# Tuning an antibody against a DUF1844 protein

The target was a DUF1844 domain-containing protein from Myxococcota, and the sequence used may represent just one domain of it. The binding site combined a helical surface, rich in leucines, with a neighboring loop that carries both nonpolar and charged residues.

Target sequence: MAEQSVALGPVDFSTHVLSLASTALIAIGKMPAPDGEPHPVDLETGRHLIDVLGMLEVKTKGNLDEAESKLLGSLIYDLRVAFVDAQKTHGAT

Starting antibody Fv: VH: QVQLVQSGAEVKKPGSSVKVSCKASGGTFNDFSSHWVRQAPGQGLEWIGRIILYNGKTNYNQKFKGRATITADKSTSTAYMELSSLRSEDTAVYYCARESDNPLLGLDYWGQGTLVTVSS VL: QIQLTQSPSSLSASVGDRVTITCSASSSLFFLYWYQQKPGKAPKAWIYYTSYLQSGVPSRFSGSGSGTDYTLTISSLQPEDFATYYCQQIRSFPYTFGGGTKVEIK

Computed backbone of the complex, before any changes:
């Protein structure tokens, strides 16, 4: 089957960090996967993705506009809270 | 820009079926999930289910499981929702809506709605 | 399934008023969505991820909240803001909406 060539939209920092955050939430069982496949909870992957976002916050310091900085900070905070909740539920990693 | 155009209004008898179409244009069909939401007159919004466009997998609100069937045809960029064994309480406007591959953006595009009236 | 309860179900307000709408969830959420619907029209995406405005949404709108309690606020109501507002969760299937809050002219 020929894969349809799709024009990608502009690269955007906010959309990129939202994609990483959704992947982390899916990994820790806090969102349904968009591909419809069952995904076992994987706290190690979730922790890793949260750490990636934390690294991005450090590396981009001083280079984000106000909206980008606020979003990234909110995502990291929310993900850390969600991760602690997921640890209580699944007790692994 | 993505536009979702739905099929026209339908009047149906109890016990029959209806199939509503939702054609996407001006954007990327294959990277989205297609959702169906209905609204009875004067009432709120009720999620029926969704189809993942690239793999055809579906999820249904249990309330409609067994009566609702959601399908898609990539070649025509069209999603369909069929509801069987219609009852008067199924009278509603039926919306299709798109969810991007990043679900944290929500349901960002909606069709104009299709009124389905079930009466004897 | 997660139930969302909106308050109030309707309200009357004047142009220039500050309006606050609440949405309470039966289970803890991490984020919430808001849609605006005008009579005879489809819903429009309005606020995503609790507090972020969709493109074209005026800055007089804001969203906030966490856990089970979320709000949509209009700082100075304008004539075009008279509509019904719905909250939505995507934490789990089935996706669910609040019952709506109709904002009417006083």
């Amino acid at each position: 089957m020929a894969e349809q060539s799709v024009a990608l939209g502009p690269v955007d920092f906010s959309t990129h960090v939202l994609s990483l955050a959704s992947t982390a939430l899916i990994a820790i069982g806090k969102m349904p996967a968009p591909d419809g496949e069952p995904h076992p909870v994987d706290l190690e992957t979730g922790r890793h993705l949260i750490d990636v976002l934390g690294m991005l916050e450090v590396k981009t310091k001083g280079n984000l506009d106000e909206a980008e900085s606020k979003l990234l900070g909110s995502l990291i905070y929310d993900l850390r809270v969600a991760f602690v909740d997921a640890q209580k539920t699944h007790g692994a990693t | 820009q993505v536009q979702l155009v739905q099929s026209g209004a339908e009047v149906k008898k109890p016990g029959s079926s209806v199939k509503v179409s939702c054609k996407a244009s001006g954007g990327t069909f294959n990277d989205f999930s297609s959702h169906w939401v209905r609204q009875a007159p004067g009432q709120g919004l009720e999620w029926i289910g969704r189809i993942i466009l690239y793999n055809g997998k579906t999820n249904y609100n249990q309330k409609f499981k067994g009566r609702a069937t959601i399908t898609a045809d990539k070649s025509t960029s069209t999603a369909y929702m069929e509801l069987s064994s219609l009852r008067s309480e199924d009278t509603a406007v039926y919306y299709c809506a798109r969810e991007s591959d990043n679900p944290l953006l929500g349901l960002d595009y909606w069709g104009q709605g299709t009124l389905v009236t079930v009466s004897s | 399934q997660i139930q969302l309860t909106q308050s109030p179900s309707s309200l009357s307000a004047s142009v220039g008023d500050r309006v606050t709408i609440t949405c309470s969830a039966s289970s803890s959420l991490f984020f919430l969505y808001w849609y605006q619907q005008k009579p005879g029209k489809a819903p429009k995406a309005w606020i995503y991820y609790t507090s972020y405005l969709q493109s074209g949404v005026p800055s007089r709108f804001s969203g906030s909240g966490s856990g089970t309690d979320y709000t949509l606020t209009i700082s100075s109501l304008q004539p075009e803001d008279f509509a019904t507002y719905y909250c939505q969760q995507i934490r789990s299937f089935p996706y669910t909406f609040g019952g709506g809050t109709k904002v009417e002219i006083k």

Residues are numbered sequentially along each chain, and antibody positions are labelled heavy or light. All structures and binding changes described here are computational predictions, not experimental observations.

In the starting design, the heavy CDR3 loop lay against the target's L18, A21, S22, L25 and M31. Heavy CDR2 met the target loop from A33 to E37, while the light chain reached from that loop to the helix bearing L75 and D78. Each mutant was built on, and compared with, the best design so far, called the baseline.

## 1. Light F30Y + light R91L

With light F30Y + R91L, computed binding went up, and this mutant became the baseline. Light R91 had pressed against the target's K30, putting two positive charges together. Leucine removed that pairing and only grazed the loop.

Light F30 had rested on the target's K30 and A82. Tyrosine lay against V81 and A82 and added a hydrogen bond to D85, which a phenylalanine side chain cannot make. Light F31 lost its contact with the target's M31. Relieved repulsion and the new bond are both plausible benefits, but their shares cannot be separated.

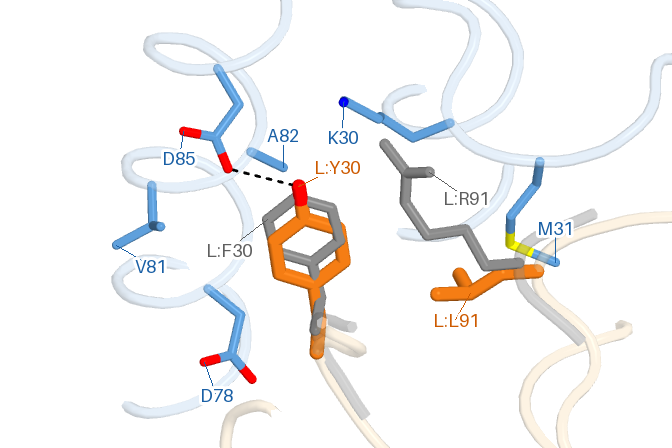
Light F30Y + R91L, with old side chains in gray, new ones in orange, and target residues K30, M31, D78, V81, A82 and D85 in blue. In every panel, a dashed line is a polar contact in that particular model; some don't hold up in repeat predictions, and the text doesn't count them.

## 2. Light I90W + light F93Y

Light I90W + F93Y was expected to reduce affinity greatly and was dropped. In the baseline, light I90 skimmed the target's M31 and P32, and light F93 sat against P32. The mutant could not be placed reliably on the target, so its contacts are unknown. Two larger side chains may have crowded the loop.

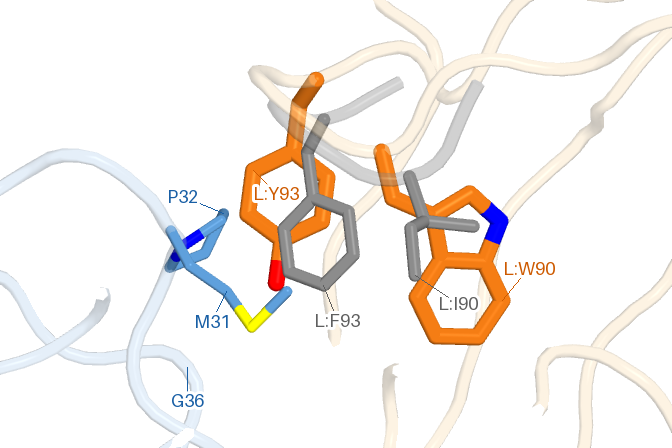
Light I90W + F93Y near the target's M31, P32 and G36.

## 3. Heavy G27F + heavy N102I

The modelled interface improved with heavy G27F + N102I, and both changes were carried forward. Heavy N102 had hydrogen-bonded to the backbone of the target's T15 while touching L18 and S19. Isoleucine gave up the bond but nestled against all three, suggesting that this patch suits a branched, nonpolar side chain.

Heavy F27 only brushed the target's V6, where glycine had made no lasting contact. The contacts point toward heavy I102, although this pair alone cannot assign the credit.

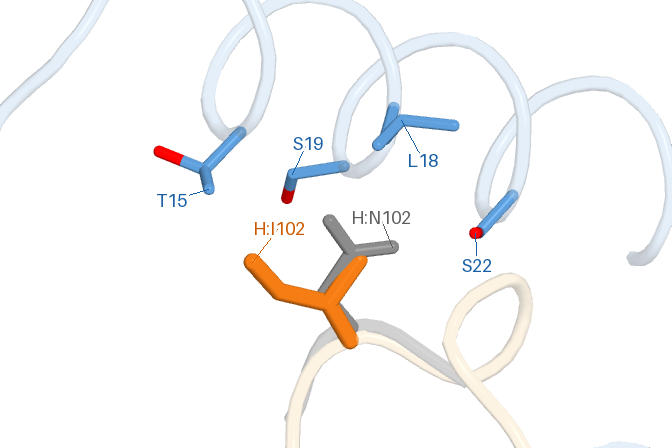
Heavy N102I beside the target's T15, L18, S19 and S22.

## 4. Heavy L104Q

Heavy L104Q was computed to be highly unfavorable, so the leucine stayed. It had fitted among the target's L18, A21, S22, L25 and M31, with its backbone hydrogen-bonded to S22. With glutamine, no dependable binding arrangement emerged. The likely problem was burying a polar amide in a mostly nonpolar patch, where it gives up water and gets little in return.

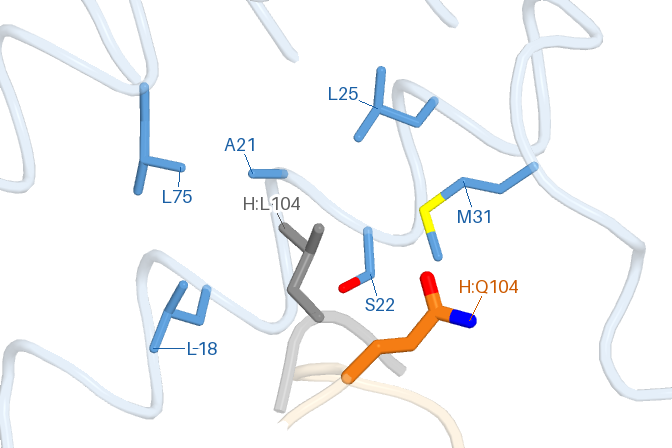
Heavy L104Q laid onto the earlier design's pose, among the target's L18, A21, S22, L25, M31 and L75.

## 5. Light L91K

Computed binding went down sharply with light L91K, and the baseline held. Like the leucine, lysine made only glancing contact with the target's K30 and P32, but it put a positive charge back near K30. Charges can repel without tight packing, which would also fit the earlier gain when arginine left this position. Light Y30 lost its contact with the target's V81 as well.

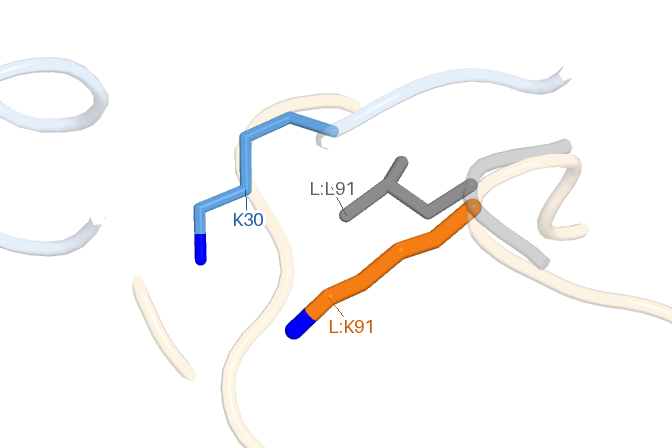
Light L91K next to the target's K30.

## 6. Light F31M

Light F31M left computed binding essentially unchanged and was not adopted. In this baseline, the phenylalanine lay against the target's L25 and once again M31, whereas methionine scarcely reached L25. The contacts do not explain why losing that packing cost so little.

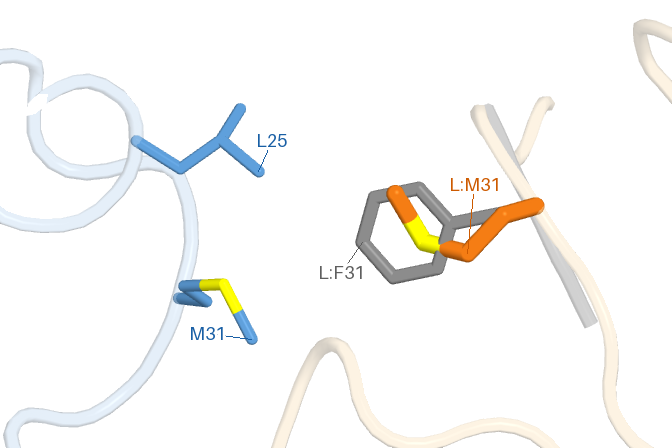
Light F31M with the target's L25 and M31.

## 7. Light Y95V

The modelled interaction was about as strong with light Y95V as without it, so the baseline remained. Tyrosine had grazed the target's P32, and valine made no steady contact.

Elsewhere, light Y48 and Y52 gained packing against the target's L18 and S74, respectively, while light Y30, F31 and F93 lost theirs against V81, L25 and P32. These gains and losses may have offset each other.

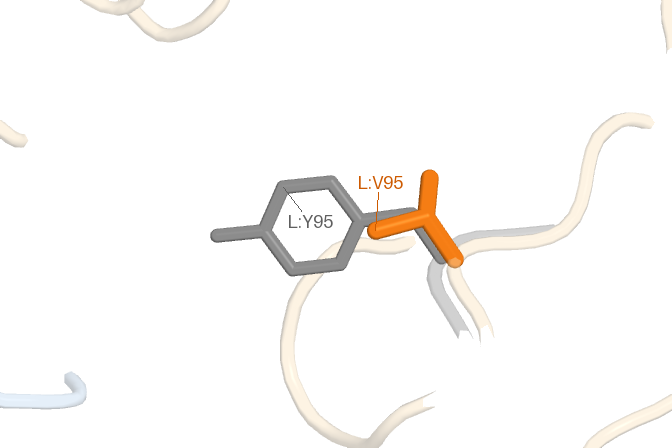
Light Y95V, with the old binder laid onto the new pose and no target residue close enough to draw.

## 8. Light Y48W + light I90Q

With light Y48W + I90Q, the modelled interface deteriorated badly, and neither change was kept. Tryptophan, at a framework position, settled on the target's L18, which tyrosine had only brushed. However, light I90 had by now been packing against the target's M31, and glutamine merely skimmed P32.

Light L91 gained packing with the target's K30, and heavy I102 came away from S19. Replacing a nonpolar neighbor of methionine with a polar one may have hurt, though the tryptophan's bulk could also be responsible.

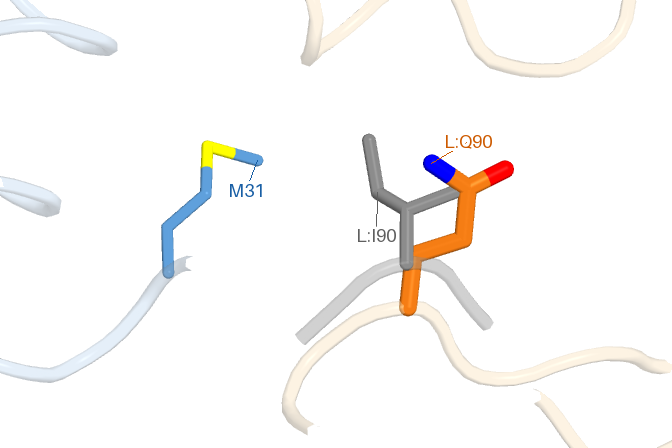
Light I90Q beside the target's M31.

## 9. Heavy R50T + light L91E

Heavy R50T + light L91E was expected to reduce affinity and was set aside. Heavy R50 lightly touched the target's A33 and G36 in this baseline, and the shorter threonine lost touch with them. Glutamate formed no salt bridge with the target's K30, staying at the edge of the loop as leucine had. Light Y30 also slipped off the target's V81. An opposite charge near K30 thus brought no evident benefit, although the heavy change could have masked one.

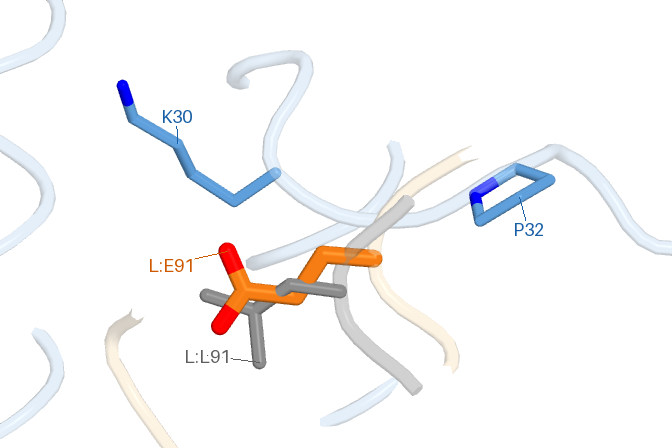
Light L91E near the target's K30 and P32.

## 10. Heavy F27G + heavy I102L

The modelled interaction got much weaker with heavy F27G + I102L, leaving the baseline in place. Heavy position 27 stayed peripheral, grazing the target's A7 instead of V6. Heavy L102 kept contact with the target's T15 and S19 but lost L18. Leucine branches one carbon farther from the backbone than isoleucine, so shape may matter here even when size and greasiness match.

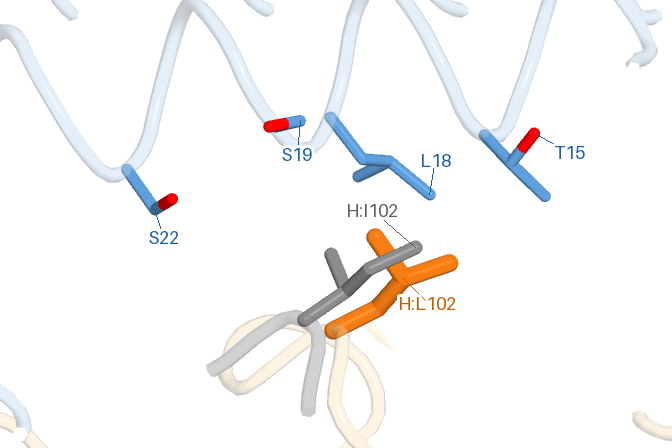
Heavy I102L against the target's T15, L18, S19 and S22.

## 11. Heavy P103Y

Heavy P103Y sent computed binding steeply down and was rejected. Proline had sat against the target's S22 and M31, whereas tyrosine lay on T15. Its neighbors lost contacts too: heavy I102 left the target's L18, and heavy L104 left A21 and L25.

Light Y49 now reached the target's L18, and light Y52 hydrogen-bonded to the backbone of A67, suggesting that the whole antibody had shifted. The compact, rigid proline probably held heavy CDR3 in a shape that fitted the site.

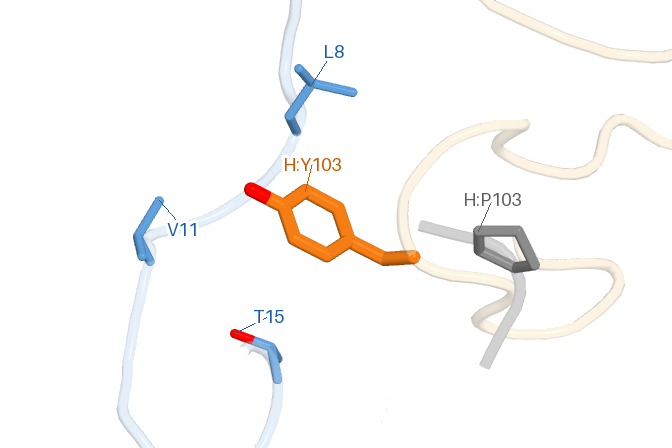
Heavy P103Y, with the old binder laid onto the new pose, near the target's L8, V11 and T15.

## 12. Heavy T28Y + light Y49K

Heavy T28Y + light Y49K was computed to be strongly unfavorable and went no further. Either residue at heavy position 28 only brushed the target's V6. Light Y49 had rested on the target's L75 and hydrogen-bonded to D78. Lysine kept the L75 contact, formed a salt bridge with D78 and added a hydrogen bond to S74.

These attractive-looking contacts do not account for the outcome. One possibility is that partly burying a charge cost more than the salt bridge repaid.

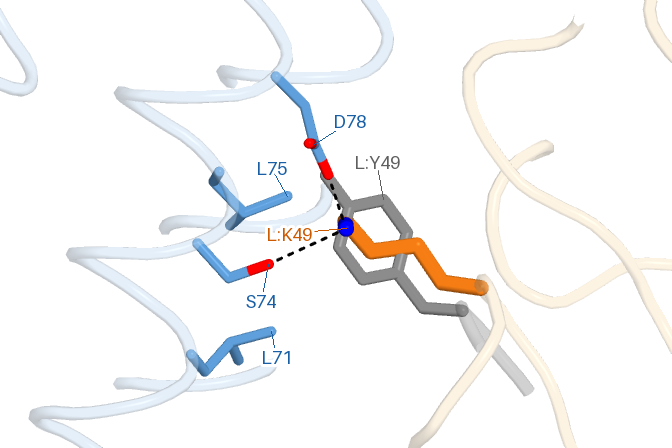
Light Y49K among the target's L71, S74, L75 and D78.

## 13. Heavy F27I + heavy I102L

Heavy F27I + I102L was expected to reduce affinity by a wide margin, so the baseline stood. Heavy I27 lost the faint contact with the target's V6, and heavy L102 again held T15 and S19 while missing L18. Seeing the same loss with a different residue at heavy position 27 strengthens the case against the leucine, although both mutants also lacked heavy F27.

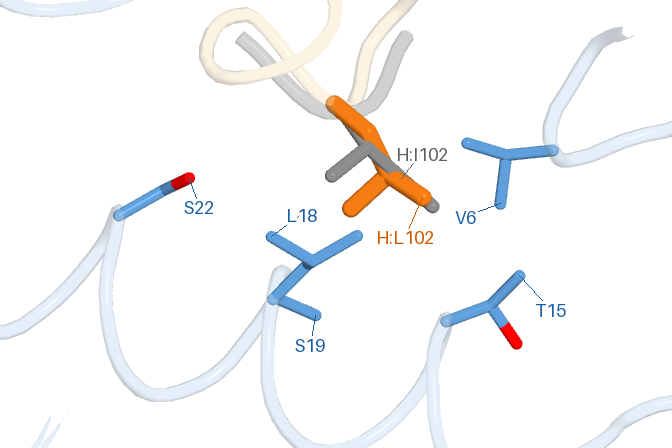
Heavy I102L with the target's V6, T15, L18, S19 and S22.

## 14. Light Y48V + light L91K

The modelled interface deteriorated with light Y48V + L91K, and the pair was discarded. Valine lost the tyrosine's slight contact with the target's L18, and lysine grazed only P32. Light Y49 and Y52 moved onto the target's L18, with Y52 also reaching S14 and losing its hydrogen bond to the L71 backbone. Repulsion from the target's K30 may again have contributed, alongside this rearrangement.

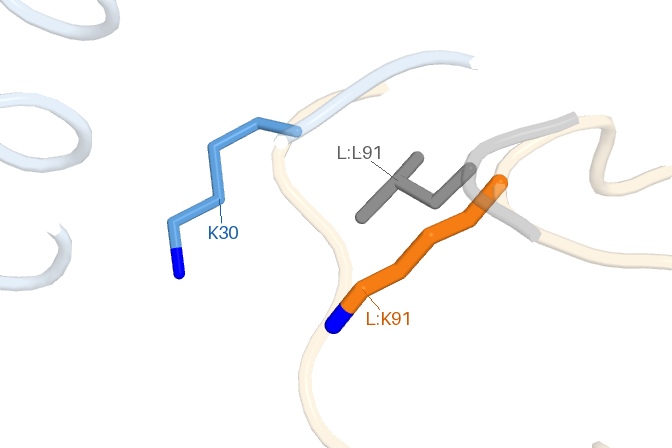
Light L91K and the target's K30.

## 15. Heavy I52V

With heavy I52V, the modelled interaction got stronger, making this mutant the baseline. Isoleucine had packed against the target's P34 and D35 in the starting design, but by this stage held only D35. Valine, one carbon smaller, engaged both. Trimming the side chain may have let heavy CDR2 sit more snugly against the target loop.

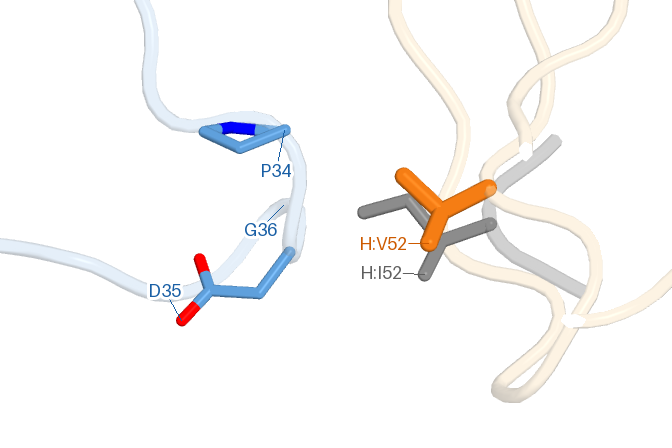
Heavy I52V beside the target's P34, D35 and G36.

## 16. Light F31Y + light S92G

Light F31Y + S92G was computed to be roughly neutral and was not retained. Tyrosine preserved the packing against the target's L25 and M31 and added a hydrogen bond to the K30 backbone. Glycine skimmed the target's P32 as serine had, and light L91 gained packing against K30. The added bond may have done little more than replace one to water.

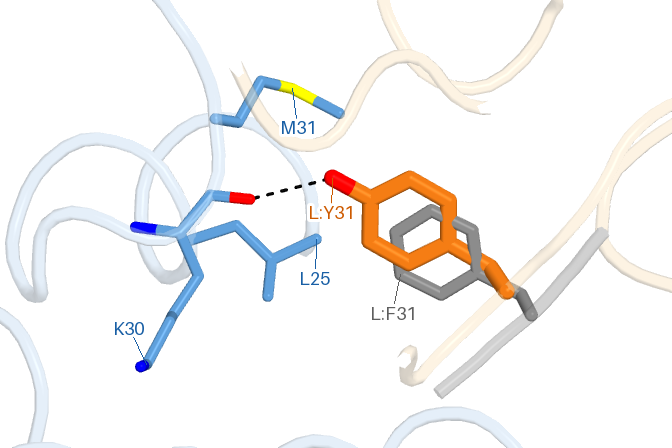
Light F31Y near the target's L25, K30 and M31.

## 17. Heavy I102F

Computed binding went far down with heavy I102F, so isoleucine was kept. Like leucine, phenylalanine touched the target's T15 and S19 but missed L18. Farther away, heavy K57 lost packing against the target's G36, as did light Y30 against K30 and D85. This single change isolated heavy position 102 as sensitive, probably because the ring could not fit where isoleucine did.

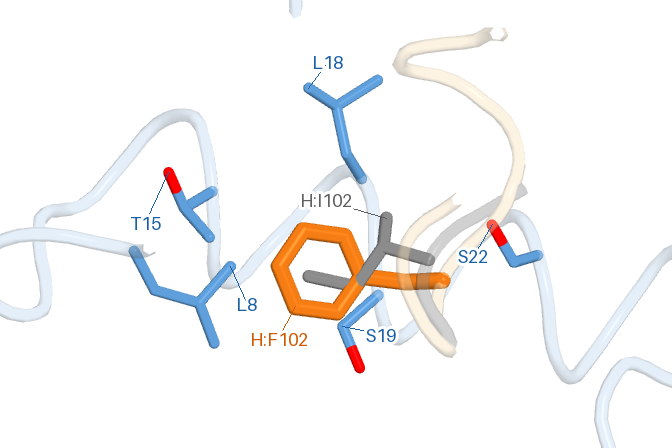
Heavy I102F among the target's L8, T15, L18, S19 and S22.

## What this target wants from a binder

The best design was mutant 15, carrying heavy G27F + I52V + N102I and light F30Y + R91L. Together, these changes were expected to enhance affinity greatly over the start, and the interface was predicted with confidence.

Final sequence: VH: QVQLVQSGAEVKKPGSSVKVSCKASGFTFNDFSSHWVRQAPGQGLEWIGRIVLYNGKTNYNQKFKGRATITADKSTSTAYMELSSLRSEDTAVYYCARESDIPLLGLDYWGQGTLVTVSS VL: QIQLTQSPSSLSASVGDRVTITCSASSSLYFLYWYQQKPGKAPKAWIYYTSYLQSGVPSRFSGSGSGTDYTLTISSLQPEDFATYYCQQILSFPYTFGGGTKVEIK

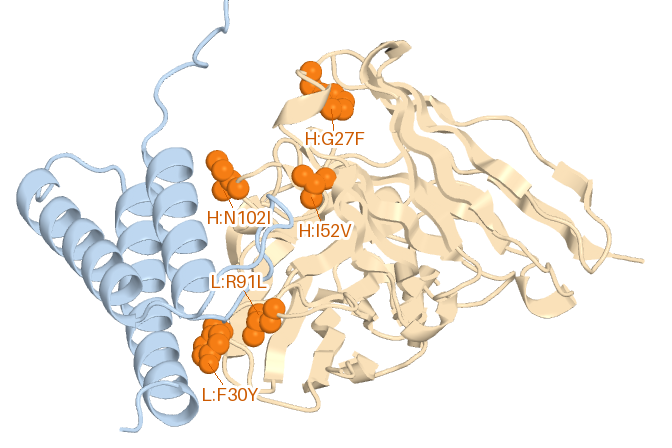
The whole final complex, with the target in pale blue, the binder in pale orange, and side chains that differ from the start as orange spheres.

The predictions favor a closely fitted, nonpolar heavy CDR3. That means isoleucine at heavy 102 against the target's T15, L18 and S19, proline at heavy 103 against S22, M31 and P34, and leucine at heavy 104 in the patch around A21 and L25.

Along the target loop, they favor a compact valine at heavy 52. In the final model it was flanked by heavy R50 and N55, hydrogen-bonded to the target backbone, and heavy K57, paired with the target's E37.

On the light chain, the favored design offered tyrosines at 30, 49 and 52, combining helix packing with hydrogen bonds to the target's D85, D78 and L71 backbone, respectively. Nonpolar light I90, L91 and F93 faced the target's K30 to P32 stretch, while light 31 and 95 tolerated the substitutions tried.

The predictions argue against a positive charge at light 91, a polar residue at heavy 104, and aromatic bulk at heavy 102 or 103. Leucine at heavy 102, lysine at light 49, and bulky or polar replacements at light 90 also look risky, though each was seen only alongside another change.